# Designing a minibinder for an ImmA/IrrE family metallo-endopeptidase

The target is an ImmA/IrrE family metallo-endopeptidase from Bacteria candidate phyla.

Target sequence: MTYHITNTNDTQSAWALIHEVAHASLNHIDYKSDVDLLRHEVAAWQEAKTMALELGVPIDEDHIQDCLDTYRDWLHKRATCPSCTVVGLQRSNGTYGCFNCQTSWKVPSSPLCRVSRTIVTS

Starting binder sequence: QERLYFEDLSDEELDRLNAKMESMIDSPDSNASIYQDVFTALVYGEPSEEAREFFKEVLEEAQ

In silico complex, binder last:
């Protein structure tokens, strides 16, 4: 998977670039689960805060939390069982399983896709 | 306040936690409330006492 930058304004574009450099500095190439992606994002923002201070463009904490909340909301939606709405678990093969019923579902691999959940019959 | 409490979990520790929870998906004794607590701890970073005890128990079984 790849990380993306958007240039919505000069300050936020600088912060996004620093955040991408932080991912590279931490050797974030791939992630193995939706939770692992969130772990990478948190670590990258912590590293980015340090680098941004040294560069004289300190990053607003509200911006960091807004960005992290986007991933949290995305993860929560993907993990919600489409049949009973109880939170499920992402298996090692990438599919989700519900802890309350027998529903399994899959989600798009890219974090840039709209969240969708497709029930898997077995 | 940290939003992702368990950022210090190693890859191995996270794998063991996920493997344990995956083994419990089809268990008739599974308690959905513990998995809600674990999800909250991993995603929002605010572990309940029950989630902390679950993590401790799972990671001690690594022996």
């Amino acid at each position: 998977m790849t990380y993306h930058i958007t240039n919505t304004n000069d300050t936020q574009s600088a912060w996004a670039l620093i955040h991408e450099v932080a991912h590279a500095s931490l050797n974030h190439i791939d992630y193995k689960s939706d939770v692992d992606l969130l772990r990478h994002e948190v670590a990258a923002w912590q590293e980015a805060k340090t680098m941004a201070l040294e560069l004289g463009v300190p990053i607003d904490e509200d911006h960091i939390q807004d960005c992290l909340d986007t991933y949290r909301d995305w993860l929560h939606k993907r993990a919600t069982c489409p049949s009973c709405t109880v939170v499920g678990l992402q298996r090692s093969n990438g599919t989700y399983g519900c802890f309350n019923c027998q529903t399994s579902w899959k989600v798009p691999s890219s974090p840039l896709c709209r969240v969708s959940r497709t029930i898997v019959t077995s | 306040q940290e939003r992702l409490y368990f950022e210090d979990l190693s890859d191995e520790e996270l794998d063991r936690l996920n493997a344990k929870m995956e083994s419990m998906i089809d268990s008739p004794d599974s308690n959905a409330s513990i998995y809600q607590d674990v999800f909250t701890a991993l995603v929002y970073g605010e572990p309940s006492e029950e989630a902390r005890e679950f993590f401790k128990e799972v990671l001690e079984e690594a022996q």

All structures here are computed models, so every effect on binding is a prediction, not a measurement.

## Helix 2 and the target's strands

The first variant makes the edit Asn18→His in the binder's helix 2, where asparagine only grazes the target's Leu89. Predicted binding is stronger. Histidine hydrogen-bonds to the backbone of target Gln90 and lies against Arg91, while binder Glu22 and Tyr35 gain hydrogen bonds to target Ser92 and the Gly88 backbone, respectively. A ring offering both a polar nitrogen and a flat face probably suits this strand. The variant becomes the reference, the best design so far, on which further edits are made.

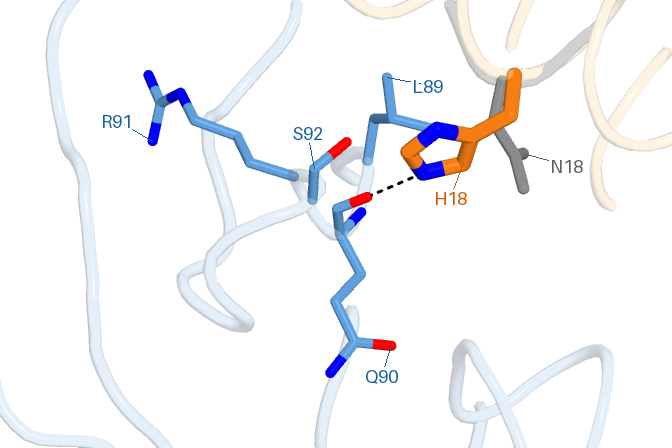
Asn18→His beside target Leu89, Gln90, Arg91 and Ser92, with the old side chain gray, the new one orange and target residues blue. The close-ups each come from a single predicted structure, whose polar contacts are dashed; the text goes by what most predictions agree on, which may be fewer bonds.

Ile25→Leu alters a helix 2 residue resting on the target's Leu89, Gly97, Cys98 and Phe99. Predicted binding is about the same, and the reference stays. Leucine keeps those partners and adds Arg91, so the patch seems to accept either hydrophobic shape.

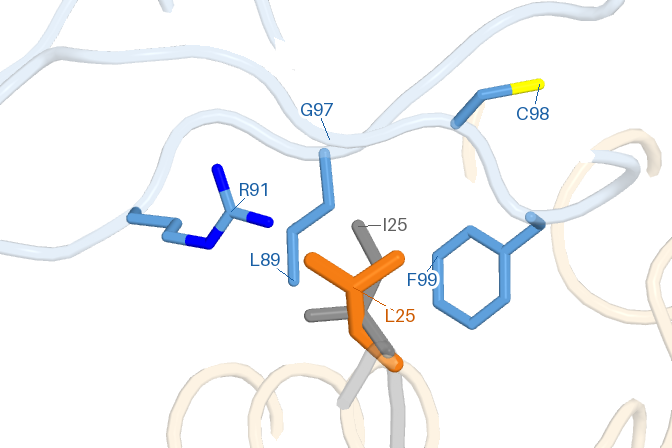
Ile25→Leu among target Leu89, Arg91, Gly97, Cys98 and Phe99.

Ser30→Pro and Asn31→Asp fall in the loop after helix 2. Serine touches target Phe99 and hydrogen-bonds to its backbone, whereas asparagine has no lasting partner. The predicted effect is neutral, and neither edit is kept. Proline brushes target Phe99 and Gln102, and aspartate brushes Phe99. The lost hydrogen bond is apparently dispensable or compensated.

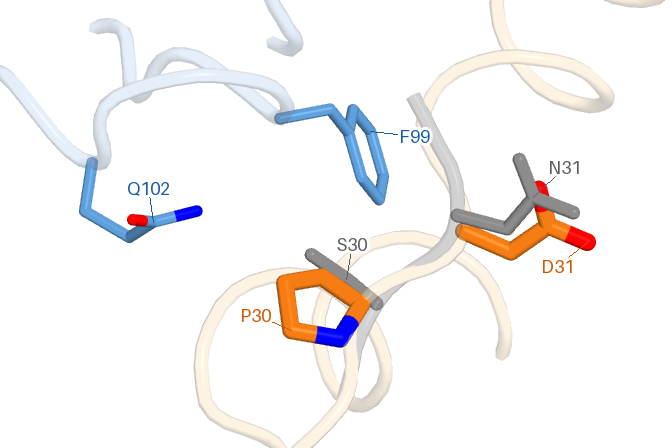
Ser30→Pro and Asn31→Asp near target Phe99 and Gln102.

## The flanking helices and the edges of helix 2

Glu7→Met in helix 1 and Asp37→Glu in helix 3 replace residues that make no consistent contact with the target. The pair is expected to help and enters the reference. Neither new side chain engages the target in this model, although binder Leu14 now meets target Asp36 and binder Glu22 meets target Leu89. Direct contacts do not explain the gain, and neither edit can be credited alone.

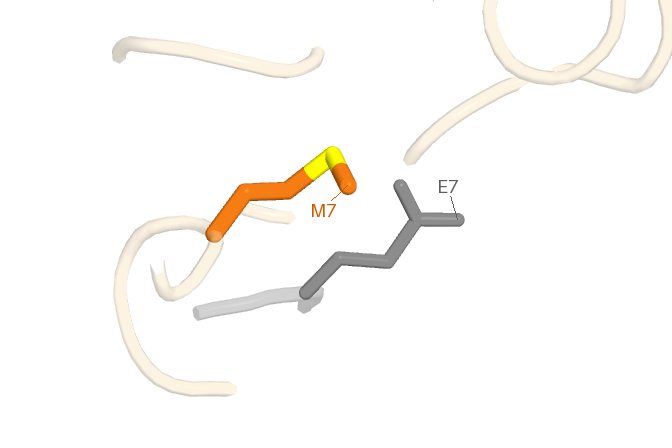
Glu7→Met, with the old binder laid onto the new pose and no target residue close enough to draw.

Helix 3 next receives Tyr35→Phe, Gln36→Asn and Tyr44→Val. Tyr35 covers the target's Val87, Gly88, Leu89 and Phe99 and hydrogen-bonds to the Gly88 backbone. Gln36 skims target Val86 and Val87, and Tyr44 leans on target Arg72 and hydrogen-bonds to His76. The result is a large predicted loss, and the variant is discarded. Phe35 retains only Phe99, and Val44 falls out of contact, although Asn36 touches Val86 and bonds to the Val87 backbone. Removing both tyrosine hydroxyls and one ring is a plausible cause, but the three edits are not separated.

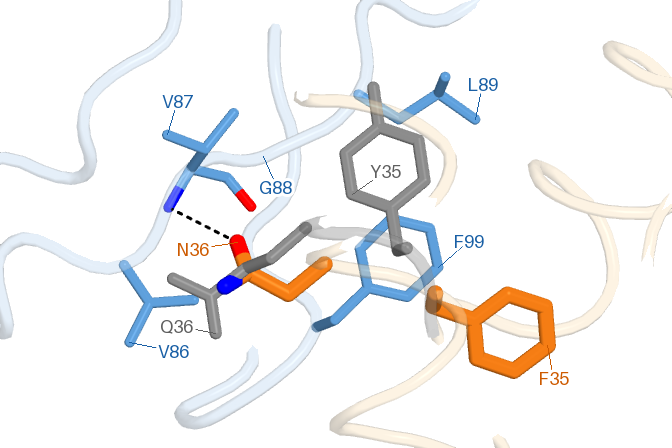
Tyr35→Phe and Gln36→Asn beside target Val86, Val87, Gly88, Leu89 and Phe99.

Ile25→Leu returns on the updated reference, where isoleucine still sits on target Leu89, Gly97, Cys98 and Phe99. Predicted binding is essentially unchanged, and the edit is not adopted. Leucine trades Cys98 for Arg91. Binder Arg3 gains backbone hydrogen bonds with target Gln65 and Arg72, while binder Asp26 loses its salt bridge to target Arg91. These shifts may offset one another.

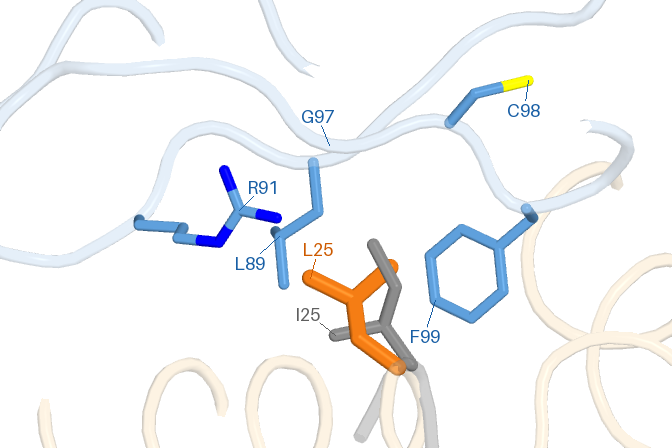
Ile25→Leu against target Leu89, Arg91, Gly97, Cys98 and Phe99.

Leu9→Glu is paired with Glu22→Ser. Leu9, in the loop before helix 2, makes a backbone hydrogen bond with target Arg39, while Glu22 touches target Leu89 and hydrogen-bonds to Ser92. Predicted binding is far weaker, and both edits are dropped. The binder cannot be placed reliably, so its new contacts are unknown. Serine may be too short to reach Glu22's partners, or a charge at position 9 may disturb the loop.

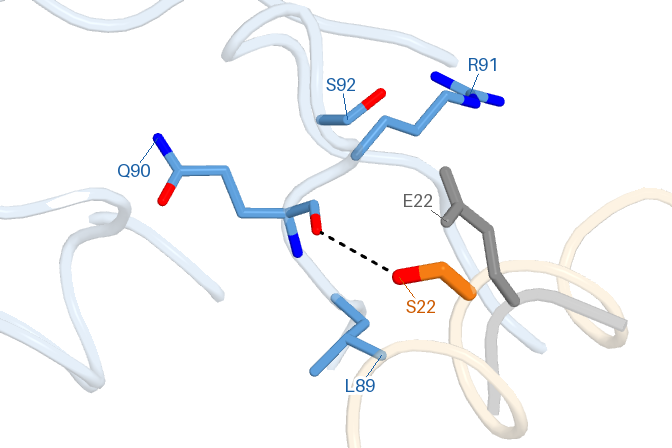
Glu22→Ser near target Leu89, Gln90, Arg91 and Ser92.

Tyr5→Lys changes a helix 1 residue with no regular target partner. The edit is expected neither to help nor to hurt, and it is set aside. Lysine also finds no partner, which probably explains why the added charge matters little.

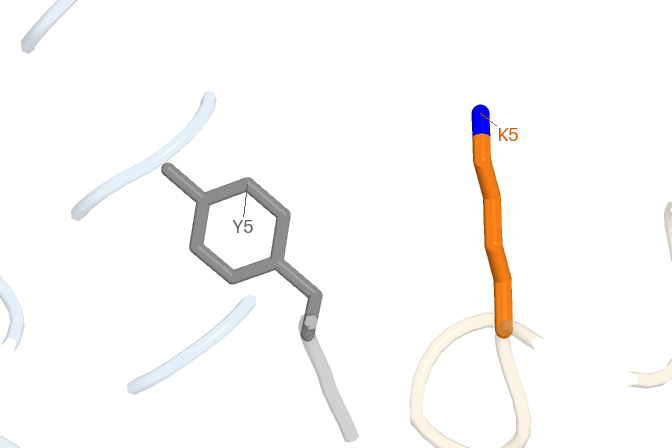
Tyr5→Lys, with the old binder laid onto the new pose and no target residue within drawing range.

Tyr5→Ile puts a branched hydrophobic group in place of the same unengaged tyrosine. Predicted binding stays level, and tyrosine remains. Isoleucine makes only glancing contact with target Gln46, consistent with a position peripheral to the interface.

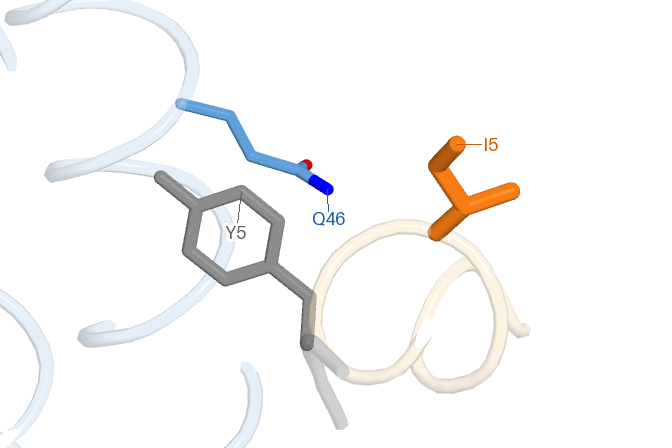
Tyr5→Ile near target Gln46, with the old binder laid onto the new pose.

## The surfaces around target Phe99 and Lys32

Met21→Leu, Ile25→Leu and Ser30→Pro come together in helix 2 and the following loop. Met21 contacts target Leu89, Ile25 spans Leu89, Gly97, Cys98 and Phe99, and Ser30 touches Phe99. This variant is expected to be a stronger binder and becomes the reference. Leu21 and Pro30 keep their predecessors' partners, Leu25 again exchanges Cys98 for Arg91, and binder Asp26 loses its salt bridge. The contacts offer no clear explanation. Leu21 is the only edit not already seen in a neutral variant, but the gain could depend on the combination, perhaps through a snugger hydrophobic fit.

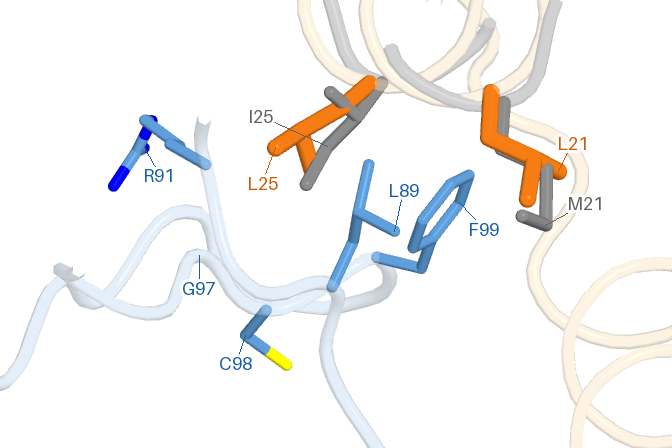
Ile25→Leu and Met21→Leu facing target Leu89, Arg91, Gly97, Cys98 and Phe99.

Leu4→Phe changes a helix 1 residue free of the target, and Asp15→Trp replaces the helix 2 residue that forms a salt bridge with target Lys32. The predicted effect is strongly negative, so the reference stands. Neither aromatic group settles against the target, and binder Pro30 and Ala32 lose hold of target Phe99, though Leu21 gains it. The missing salt bridge is the likeliest cause, but an indirect effect of Phe4 cannot be excluded.

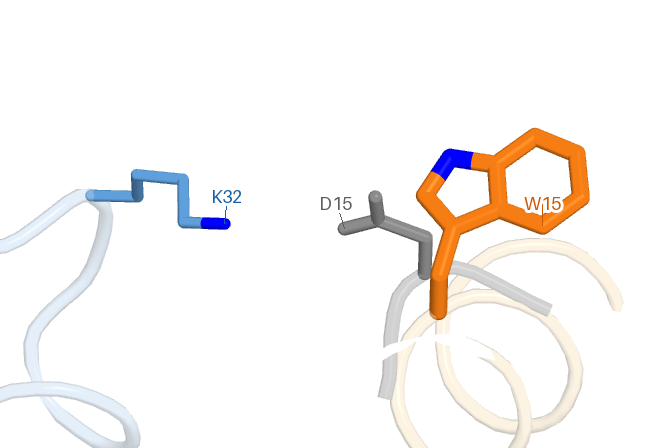
Asp15→Trp beside target Lys32.

Phe6→Tyr in helix 1 accompanies Asn31→Asp. Phenylalanine has no persistent target contact, and asparagine lightly touches target Phe99. There is a predicted gain, and both edits are carried forward. Tyr6 stays clear of the target and Asp31 still only skims Phe99, but binder Glu22 and Asp26 both gain salt bridges to target Arg91. Any benefit is therefore probably indirect, and it cannot be assigned to one edit.

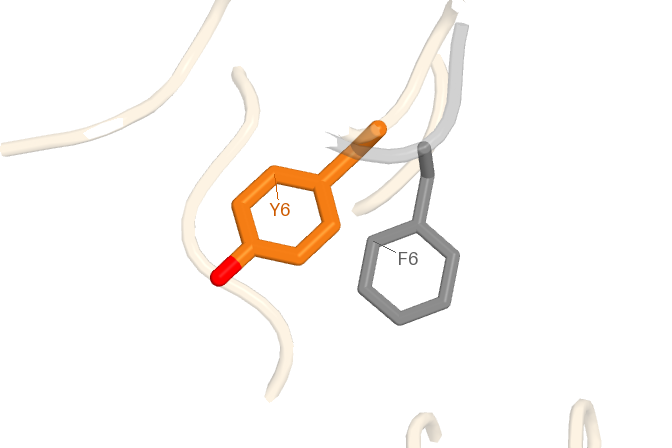
Phe6→Tyr, with no target residue near enough to be drawn.

Met24→Leu in helix 2 and Ala32→Asp in helix 3 alter two residues that rest against target Phe99. They are expected to hurt and are not retained. Leu24 hardly reaches the ring, Asp32 contacts both Phe99 and Asn100, and binder Glu22 loses its salt bridge to target Arg91. The aromatic surface may prefer methionine's long nonpolar chain, an uncharged neighbor at position 32, or both.

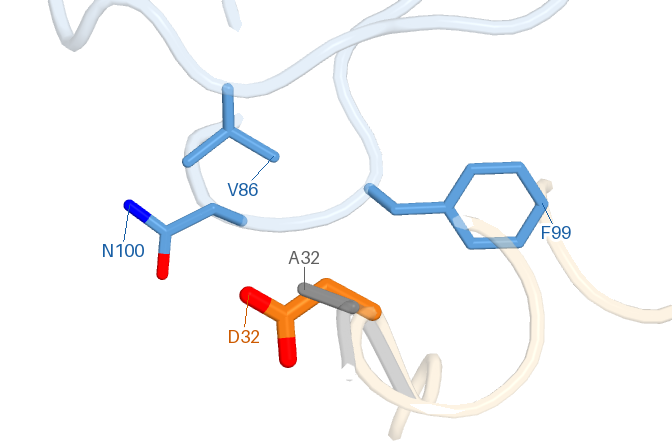
Met24→Leu's companion edit, Ala32→Asp, near target Val86, Phe99 and Asn100.

## Contacts along the three binder helices

Arg3→Phe removes a positive charge in helix 1 that lies close to the similarly charged target Arg72. Predicted binding hardly changes, and arginine stays. Phenylalanine settles against target Gln65, which suggests that neither the repulsion nor this new contact carries much weight.

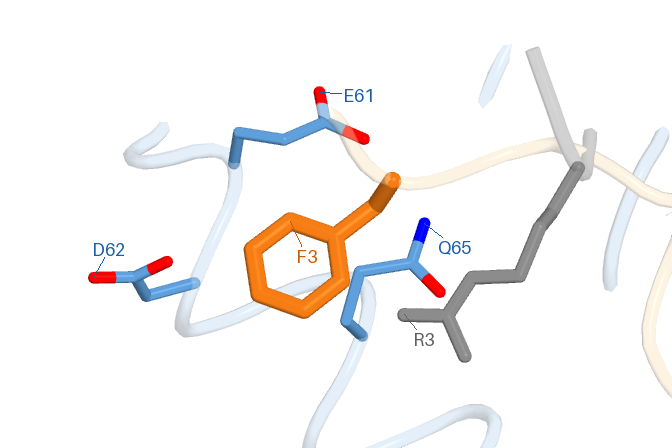
Arg3→Phe near target Glu61, Asp62 and Gln65, with the old binder laid onto the new pose.

Ser10→Lys, Leu14→Met and His18→Leu run from the first loop into helix 2. Ser10 grazes target Arg39, Leu14 lies against Asp36 and Arg39, and His18 contacts Arg91 while bonding to the Gln90 backbone. Predicted binding is weaker, and the edits are dropped. Lys10 still only grazes Arg39, Met14 keeps Arg39 alone, and Leu18 just brushes target Val35 and Leu89. Binder Glu22 also loses its salt bridge. Losing histidine's hydrogen bond plausibly contributes, in keeping with the earlier gain from His18, though the other edits may share responsibility.

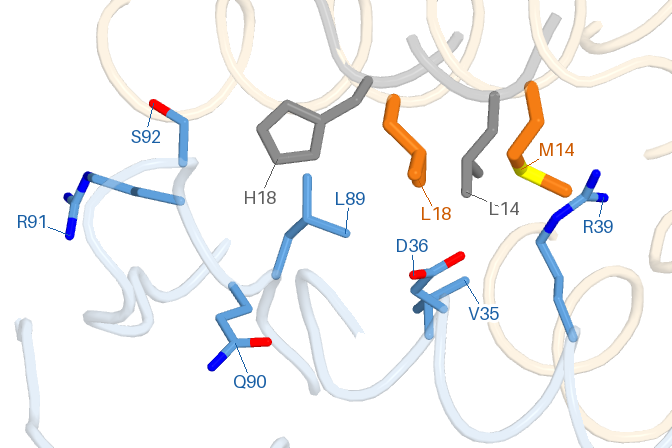
His18→Leu and Leu14→Met with target Val35, Asp36, Arg39 and Leu89 through Ser92.

Asp15→Leu, Met24→Glu and Leu25→Thr all lie in helix 2. Asp15 pairs with target Lys32, Met24 touches Phe99, and Leu25 covers Leu89, Arg91, Gly97 and Phe99. The variant is expected to be a much weaker binder and is rejected. No trustworthy binding arrangement emerges. Removing a salt bridge while making two hydrophobic contact residues polar probably undermines both ends of the helix.

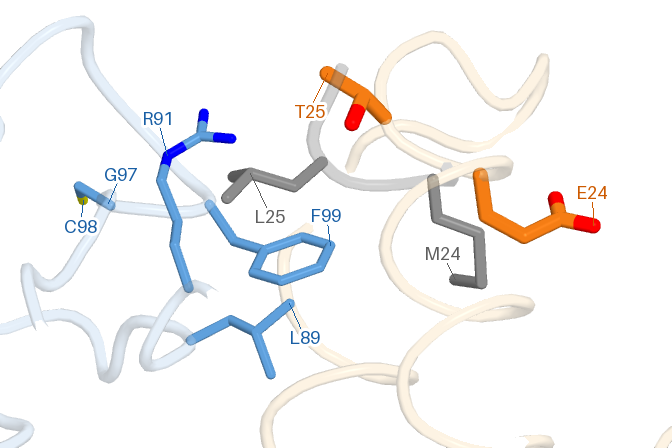
Leu25→Thr and Met24→Glu by target Leu89, Arg91, Gly97, Cys98 and Phe99, with the variant laid onto the earlier design's pose.

Arg3→Phe is then combined with Met24→Glu, replacing the arginine near target Arg72 and the methionine on target Phe99. The outcome is a predicted loss, leaving the reference in place. Phe3 has no stable partner here, while Glu24 still touches Phe99. Because Arg3→Phe alone is neutral on this reference, glutamate is the probable cause, as a carboxylate is a poor match for a nonpolar ring.

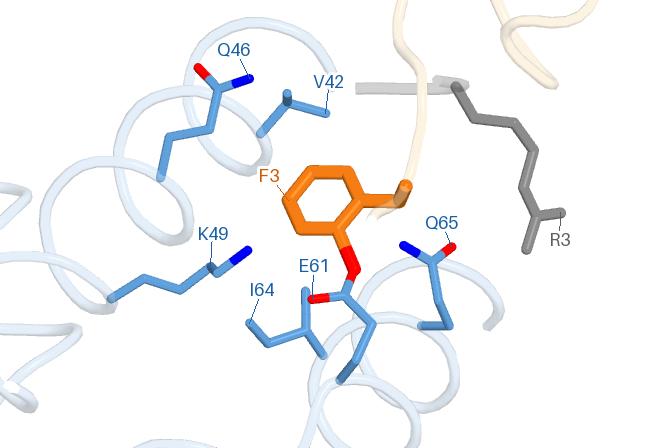
Arg3→Phe near target Val42, Gln46, Lys49, Glu61, Ile64 and Gln65, with the old binder laid onto the new pose.

Glu22→Ile replaces a helix 2 salt bridge partner of target Arg91, and Phe39→Ile replaces a helix 3 ring nestled among target Leu75, His76, Ala79 and Val87. Predicted binding is much weaker, and neither edit is kept. Ile22 touches Leu89 and Arg91 but cannot pair charges, and Ile39 reaches only Val87. Binder Val43 also loses contact with target Leu38. Both the missing charge and the smaller side chain at position 39 could contribute.

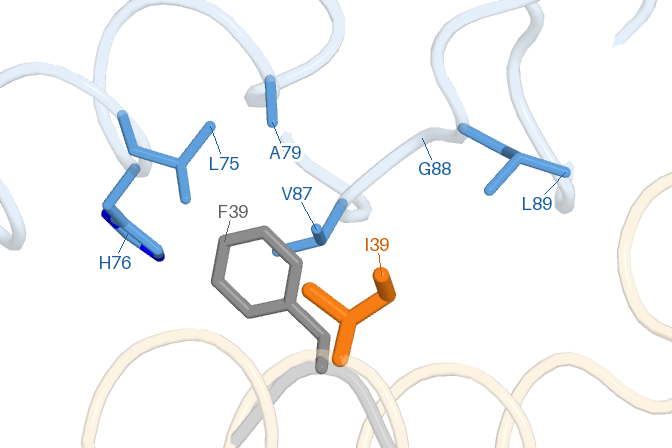
Phe39→Ile among target Leu75, His76, Ala79, Val87, Gly88 and Leu89.

## What the target favors

The best design overall is the reference established by Phe6→Tyr and Asn31→Asp. It also carries Glu7→Met, Asn18→His, Met21→Leu, Ile25→Leu, Ser30→Pro and Asp37→Glu. Its predicted binding is far stronger than that of the starting binder, and its interface is modeled with confidence. In this model, binder Met7 also reaches target Leu38 and Val42.

Final binder sequence: QERLYYMDLSDEELDRLHAKLESMLDSPDPDASIYQEVFTALVYGEPSEEAREFFKEVLEEAQ

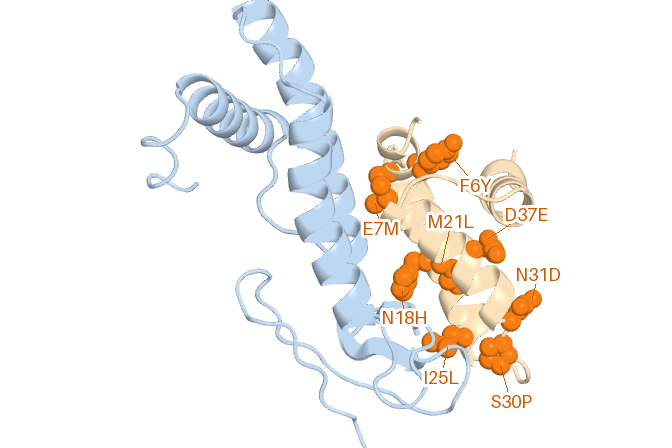
The whole final complex, with the target pale blue, the binder pale orange and side chains that differ from the start shown as orange spheres.

The predictions favor nonpolar cover for the target's Leu89 and Phe99, supplied by binder Leu21, Met24, Leu25, Pro30 and Ala32. Position 25 accepts leucine or isoleucine, whereas methionine is the best residue tried at position 24. Beside this patch, His18 offers the best individually supported gain, bonding to the target's Gln90 backbone.

On helix 3, the models favor large aromatic residues: Tyr35 against target Val87 through Leu89, Phe39 against Leu75, His76 and Ala79, and Tyr44 against Arg72 and His76, with Val43 filling in alongside. They also favor acids facing the target's basic residues, with binder Asp11 at Arg39, Asp15 at Lys32, and Glu22 and Asp26 at Arg91. Binder positions 3 and 5 appear tolerant.

The predictions argue against placing an acid at position 24, replacing Asp15 or Glu22 with an uncharged residue, and shrinking the helix 3 aromatics or removing their hydroxyls. Most of these cautions come from combined edits, so they apply more firmly to groups of residues than to any single position.